# A nanobody interface on a thioesterase domain protein

The target is a thioesterase domain-containing protein from Alphaproteobacteria.

Target sequence: MSETTTGEAALKAARDTLATVFAPWIAALEIEALSADETGTDFRLPENVDLAHTGGVVCGQATASAADTCAVAALSAVNGRFRTCTTVDMTTHFIRPLKPGPVAIRVEVLSNGRRMAYVRVEMRAEGDTRLAFTATGAYAYLDG

Starting nanobody, numbered sequentially: EVQLVESGGGLVQAGGSLRLSCVASGITSGLNLMAWYRQPPGNERDWVATIAPYRIIYADSVKGRFTVSRDNAKNTLYLQMNSLEPEDTATYYCWDFRRLIWGQGTLVTVSS

Structure prediction before any mutation:
């Protein structure tokens, strides 16, 4: 039995989770899982002008929702499958405005225990080196 | 330190082809999530393609004309540009999403 295909299997688990687990309005964000490794997963939030609030930038509700969504998908990636879980808490910081356009999202899994997992989320406008959003979150697994 | 160096730019006639290279040096873990961008003279950088381990996504304006490939043994990303048009004139950059670095760029000029 080979364990060397974890990256491809991890990415598939994230993609399957994004495709099947979330409410339709979250699925409508069309978040794409792009790459996965042993510590985390990279995502893209595509440009969607409907996510801009009256100030013309991506609203905080969209980025906070994307962070929670991507965190769950990233846990699926490191686990190789979706595990039923619930968000215990998430602390977010909205640092810089995100103009309409694709958003690069990185989720790092900081700790993945039997019952609890902890993540860090960072978002940047694609191609921008400056951090626009960060969050940390705690997740409890319910399947055990 | 990690550096990205693009090469292969130059002057080409409309309808012609060029192949750009982006060599990553100082990398021990290989290429991951990368992109090609281009900046037309006097304009903002435009996305061209995103290169992930298991798929490549292209901007609509280049689909069918541009092809990305990689050689992981050489830590090199390639952009094959065919059927070039004057609107493809730009400085072309590679971008590393995880390391947050740009290359210095290579100029492509397409004459009519």
């Amino acid at each position: 039995m080979s364990e060397t295909t974890t990256g491809e299997a991890a990415l598939k688990a994230a993609r399957d989770t994004l495709a099947t687990v979330f409410a339709p309005w979250i699925a409508a964000l069309e978040i794409e899982a792009l790459s996965a490794d042993e510590t985390g997963t990279d995502f893209r939030l595509p440009e969607n002008v409907d996510l801009a609030h009256t100030g013309g930038v991506v609203c905080g509700q969209a980025t906070a929702s994307a962070a929670d969504t991507c965190a769950v998908a990233a846990l699926s990636a490191v686990n190789g499958r979706f595990r039923t879980c619930t968000t215990v808490d998430m602390t977010t910081h909205f640092i810089r405005p995100l103009k309409p356009g694709p958003v690069a999202i990185r989720v790092e899994v900081l700790s993945n225990g039997r019952r609890m997992a902890y993540v860090r989320v960072e978002m940047r406008a694609e191609g921008d080196t400056r951090l626009a959003f960060t969050a940390t979150g705690a997740y409890a697994y319910l399947d055990g | 330190e990690v550096q990205l160096v693009e090469s292969g730019g130059g002057l080409v006639q409309a309808g012609g082809s060029l192949r750009l290279s982006c060599v990553a040096s100082g990398i021990t873990s290989g290429l991951n999530l990368m992109a090609w961008y281009r900046q037309p003279p006097g304009n903002e950088r435009d996305w061209v393609a995103t290169i992930a381990p298991y798929r490549i996504i292209y901007a609509d304006s280049v689909k069918g004309r541009f092809t990305v490939s990689r050689d992981n043994a050489k830590n090199t990303l390639y952009l094959q540009m065919n059927s070039l048009e004057p609107e493809d004139t730009a400085t072309y950059y590679c971008w590393d999403f995880r390391r947050l670095i740009w290359g210095q760029g290579t100029l492509v000029t397409v004459s009519s």

Every structure and binding outcome here was predicted by computation, and none was measured.

## CDR2 and the target's helix

Trial 1 changed T to I at position 50 and Y to D at position 54, both in CDR2, and was predicted to strengthen binding. I50 reached target R44, which threonine had not steadily contacted. Position 54 traded contacts with target G7, E8 and L11 for a salt bridge to R15. Either gain could have helped, and both replacements entered the parent, the best design so far.

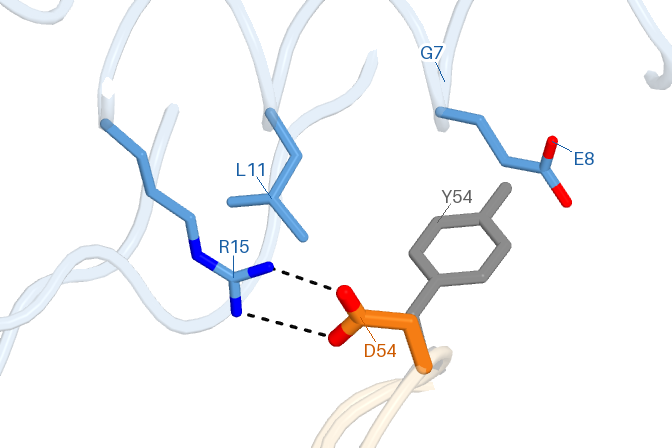
Y to D at position 54, with the old side chain gray, the new one orange and target G7, E8, L11 and R15 blue. The close-ups each come from a single predicted structure, whose polar contacts are dashed; some don't hold up in repeat predictions, and the text doesn't count them.

Trial 2, A to G at position 52 and R to M at position 55 in CDR2, scored above the parent. Glycine only grazed target L34, where alanine had rested. Methionine lay against target L11 and L34 and removed a positive charge beside R15, plausibly relieving repulsion. Both replacements were kept, although binder D54 lost its salt bridge and approached the acidic target E8.

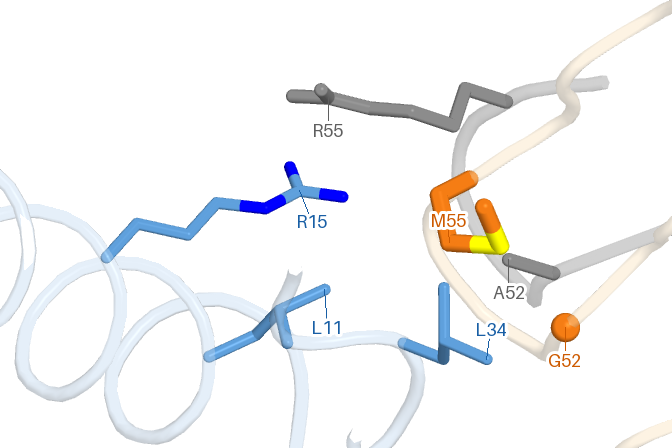
R to M at position 55 and A to G at position 52, with target L11, R15 and L34.

## CDR1, CDR3 and the target's strands

Trial 3 changed F to G at position 97 and L to I at position 100 in CDR3. The predicted effect was strongly negative. No reliable complex emerged, so only the old contacts offered clues: F97 had covered target A104 and E126, and L100 had met R124 and T129. Losing the ring may have left a gap.

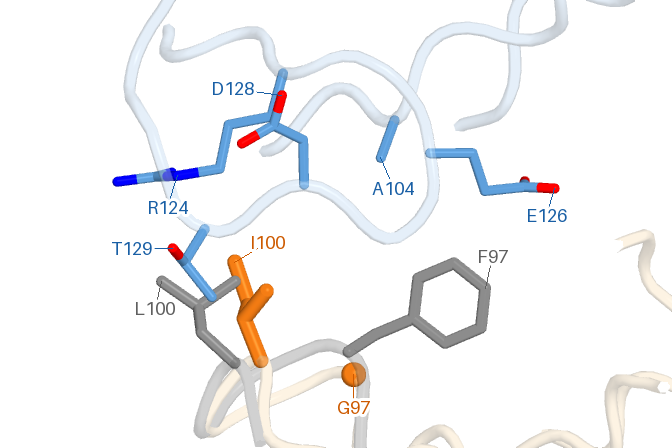
F to G at position 97 and L to I at position 100, overlaid on the parent's pose near target A104, R124, E126 and T129.

In trial 4, L to I at both position 33 (CDR1) and position 100 was computed to be very unfavorable. I33 retained target L34 and D42 and added S35, while I100 kept its partners. Binder R98 stopped leaning on target R106, but these contacts hardly explained so large a drop.

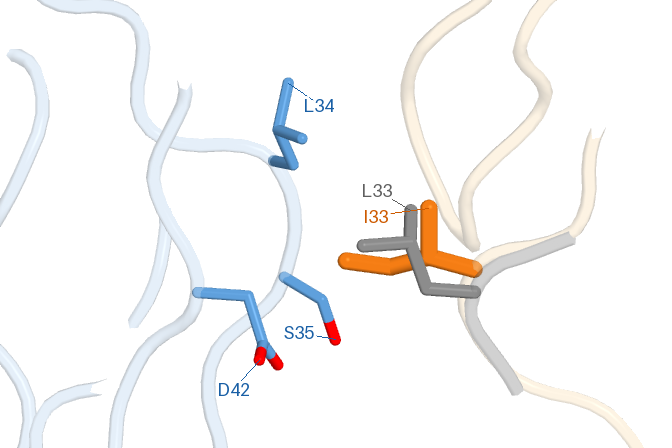
L to I at position 33, with target L34, S35 and D42.

Trial 5 combined L to A at position 33, I to V at position 50 and R to N at position 98 (CDR3), and scored far below the parent. Its placement was uncertain. Shorter side chains probably reached less of target L34, D42 and R44, and asparagine could not reproduce R98's salt bridges to target D37 and D42.

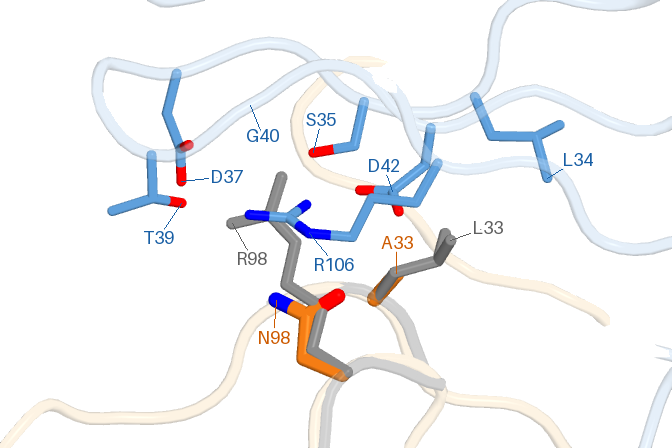
R to N at position 98 and L to A at position 33, overlaid on the parent's pose near target L34, D37, D42 and R106.

Trial 6, L to N at position 33 and I to T at position 50, was predicted to weaken binding greatly. No dependable arrangement was found. Both replacements made nonpolar side chains polar, perhaps eroding the fit against target L34, D42 and R44. The parent remained the design from trial 2.

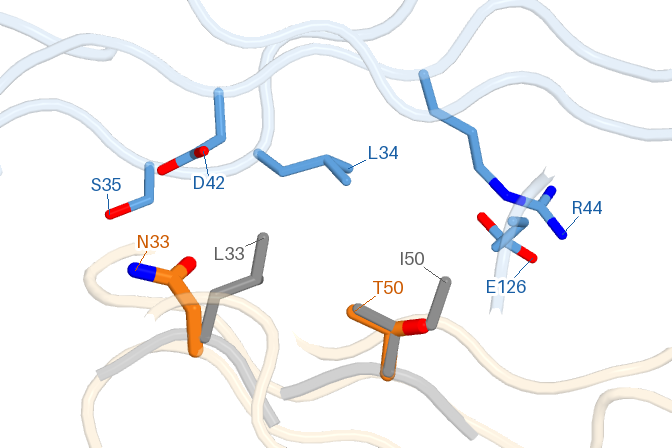
L to N at position 33 and I to T at position 50, overlaid on the parent's pose near target L34, D42 and R44.

## Charged target residues facing CDR2 and CDR3

Trial 7 changed D to Y at position 54, I to L at position 57 (CDR2) and R to H at position 98. The predicted effect was positive. The restored tyrosine lay on target G7 and E8, giving up a backbone hydrogen bond but removing an acid beside E8. L57 only brushed the target.

Binder R98 had paired with target D37 and D42 and hydrogen-bonded to T39, but sat near the positive R106. Histidine, usually neutral, hydrogen-bonded to both D42 and R106. Relief of repulsion at either site may have helped, and all three replacements were carried forward.

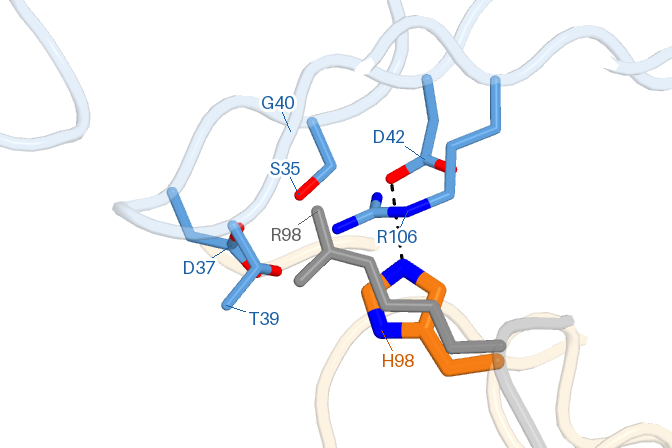
R to H at position 98, with target D37, T39, D42 and R106.

Trial 8, Y to P at position 54 and L to D at position 57, scored well below the new parent. Proline touched target E8 and L11 but left G7, and D57 brought a negative charge near target E32, a likely cost. Binder Y37 and I50 also lost close contact with target E126 and R44, respectively.

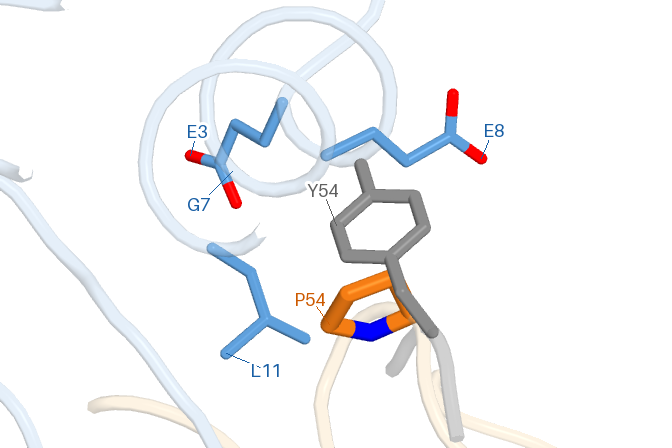
Y to P at position 54, with target G7, E8 and L11.

For trial 9, G to R at position 52, Y to R at position 54 and L to Y at position 100 were computed to be highly unfavorable. The binder could not be placed reliably. Arginine may have crowded the glycine site, while the parent's contacts with target G7, E8, R124 and T129 were also put at risk.

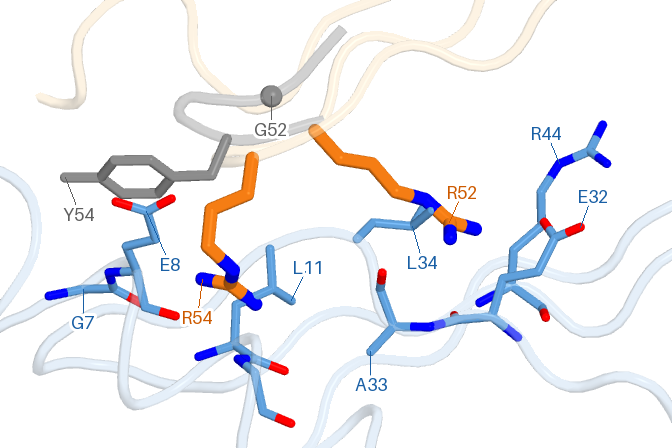
Y to R at position 54 and G to R at position 52, overlaid on the parent's pose near target G7, E8 and L34.

Trial 10 changed I to K at position 50 and H to I at position 98, with a large negative predicted effect. The complex was unresolved. Lysine would have faced the like charge of target R44, and isoleucine could not supply histidine's hydrogen bonds to target D42 and R106.

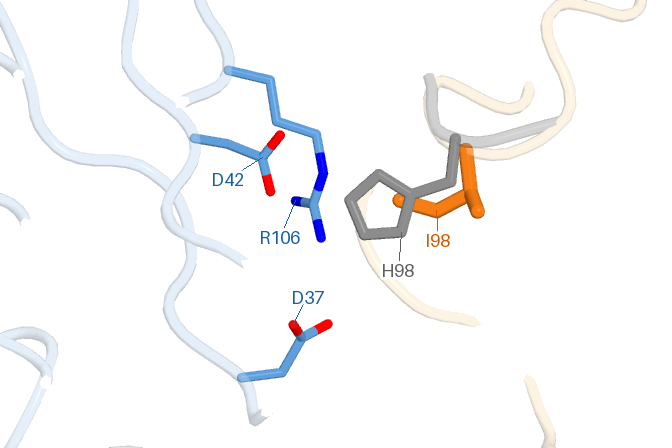
H to I at position 98, overlaid on the parent's pose near target D37, D42 and R106.

## Around target L34, S35 and T129

Trial 11 made N to S at position 32 (CDR1), I to W at position 50 and L to I at position 57, and was predicted to weaken binding sharply. No convincing complex formed. Serine may have missed the hydrogen bond from binder N32 to target S35, and tryptophan may have been too bulky beside target R44.

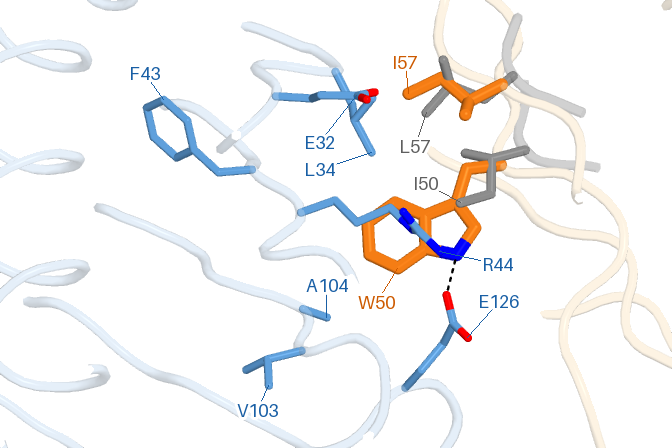
I to W at position 50 and L to I at position 57, with target E32, L34 and R44.

In trial 12, G to Q at position 52 and P to R at position 53 (CDR2) scored far below the parent. The binding geometry was uncertain. Neither old residue had much target contact, so glycine and proline may instead have shaped the loop.

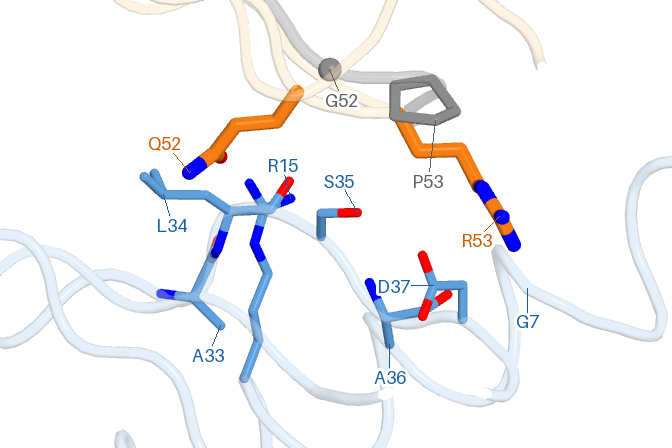
G to Q at position 52 and P to R at position 53, overlaid on the parent's pose near target L34 and S35.

Trial 13, W to Y at position 95 and L to W at position 100 in CDR3, was computed to be strongly unfavorable. It yielded no trustworthy placement. W95 had rested on target G127 and T129, and L100 on R124 and T129, so resizing both may have spoiled a shared fit.

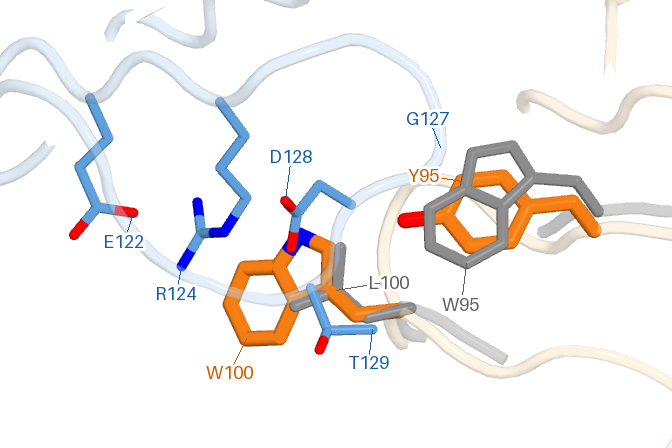
W to Y at position 95 and L to W at position 100, with target R124, G127 and T129.

Trial 14 combined N to S at position 32, M to F at position 55 and L to T at position 57. The predicted effect was markedly negative. F55 kept target L34 and added R15, but S32 lost the hydrogen bond to target S35 and T57 made no lasting contact. Those losses may have outweighed the gain.

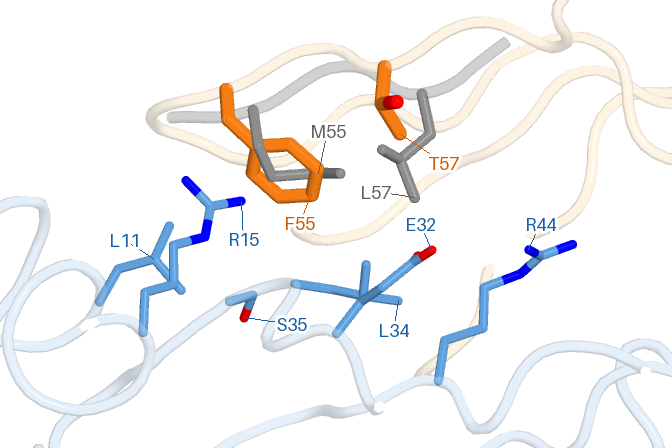
M to F at position 55 and L to T at position 57, with target R15, E32 and L34.

Trial 15 changed P to Q at position 53, Y to N at position 54 and M to E at position 55, and was predicted to weaken binding substantially. Q53 reached target G7, N54 retained only E8, and E55 formed a salt bridge with R15. Farther away, binder H98 lost its hold on target R106, suggesting that local gains came with a shifted interface.

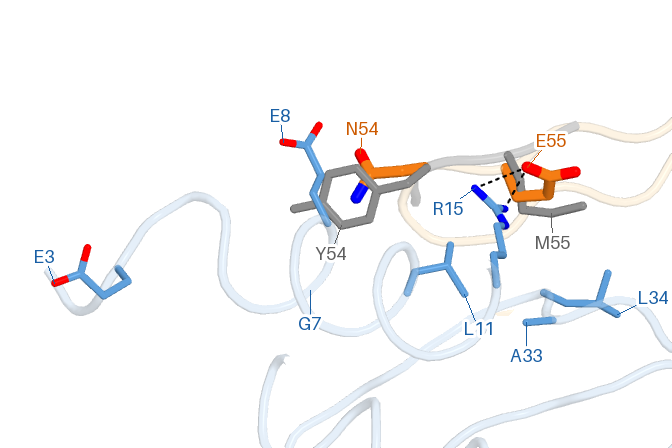
Y to N at position 54 and M to E at position 55, with target G7, E8, R15 and L34.

## What this target wants from a binder

The best design came from trial 7 and scored far above the start, with a confidently predicted interface.

Final nanobody: EVQLVESGGGLVQAGGSLRLSCVASGITSGLNLMAWYRQPPGNERDWVAIIGPYMILYADSVKGRFTVSRDNAKNTLYLQMNSLEPEDTATYYCWDFHRLIWGQGTLVTVSS

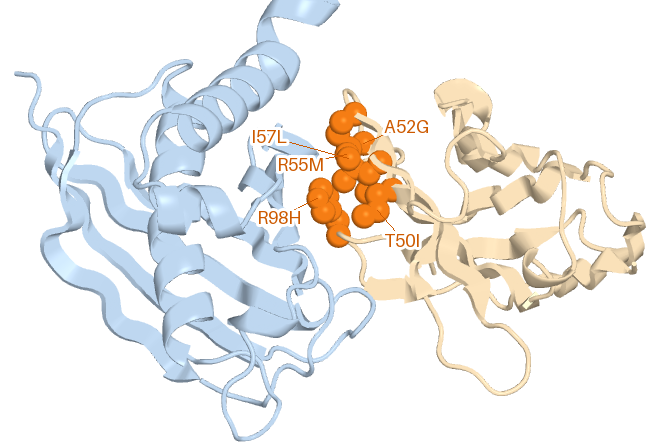
The final complex, with the target pale blue, the binder pale orange and side chains differing from the start as orange spheres.

Replacements always came in groups, so individual preferences remain inferences. The predictions favor nonpolar binder residues of moderate size: L33 and M55 against target L34, I50 against R44, and L100 against R124 and T129. They favor aromatic rings too, with Y54 on the target's helix, W95 on G127 and T129, and F97 on A104 and E126.

The favored hydrogen bonds run from binder N32 to target S35 and from H98 to D42 and R106. Framework residues, never varied, complete the interface: Y37 bonds to target E126, W102 bonds to the G127 backbone, and W47 rests on R44.

The predictions argue for keeping binder G52 and P53, and against shrinking or enlarging the main contact residues. They also discourage like charges beside target E8, R15, E32, R44 or R106. A new salt bridge alone did not ensure better predicted binding.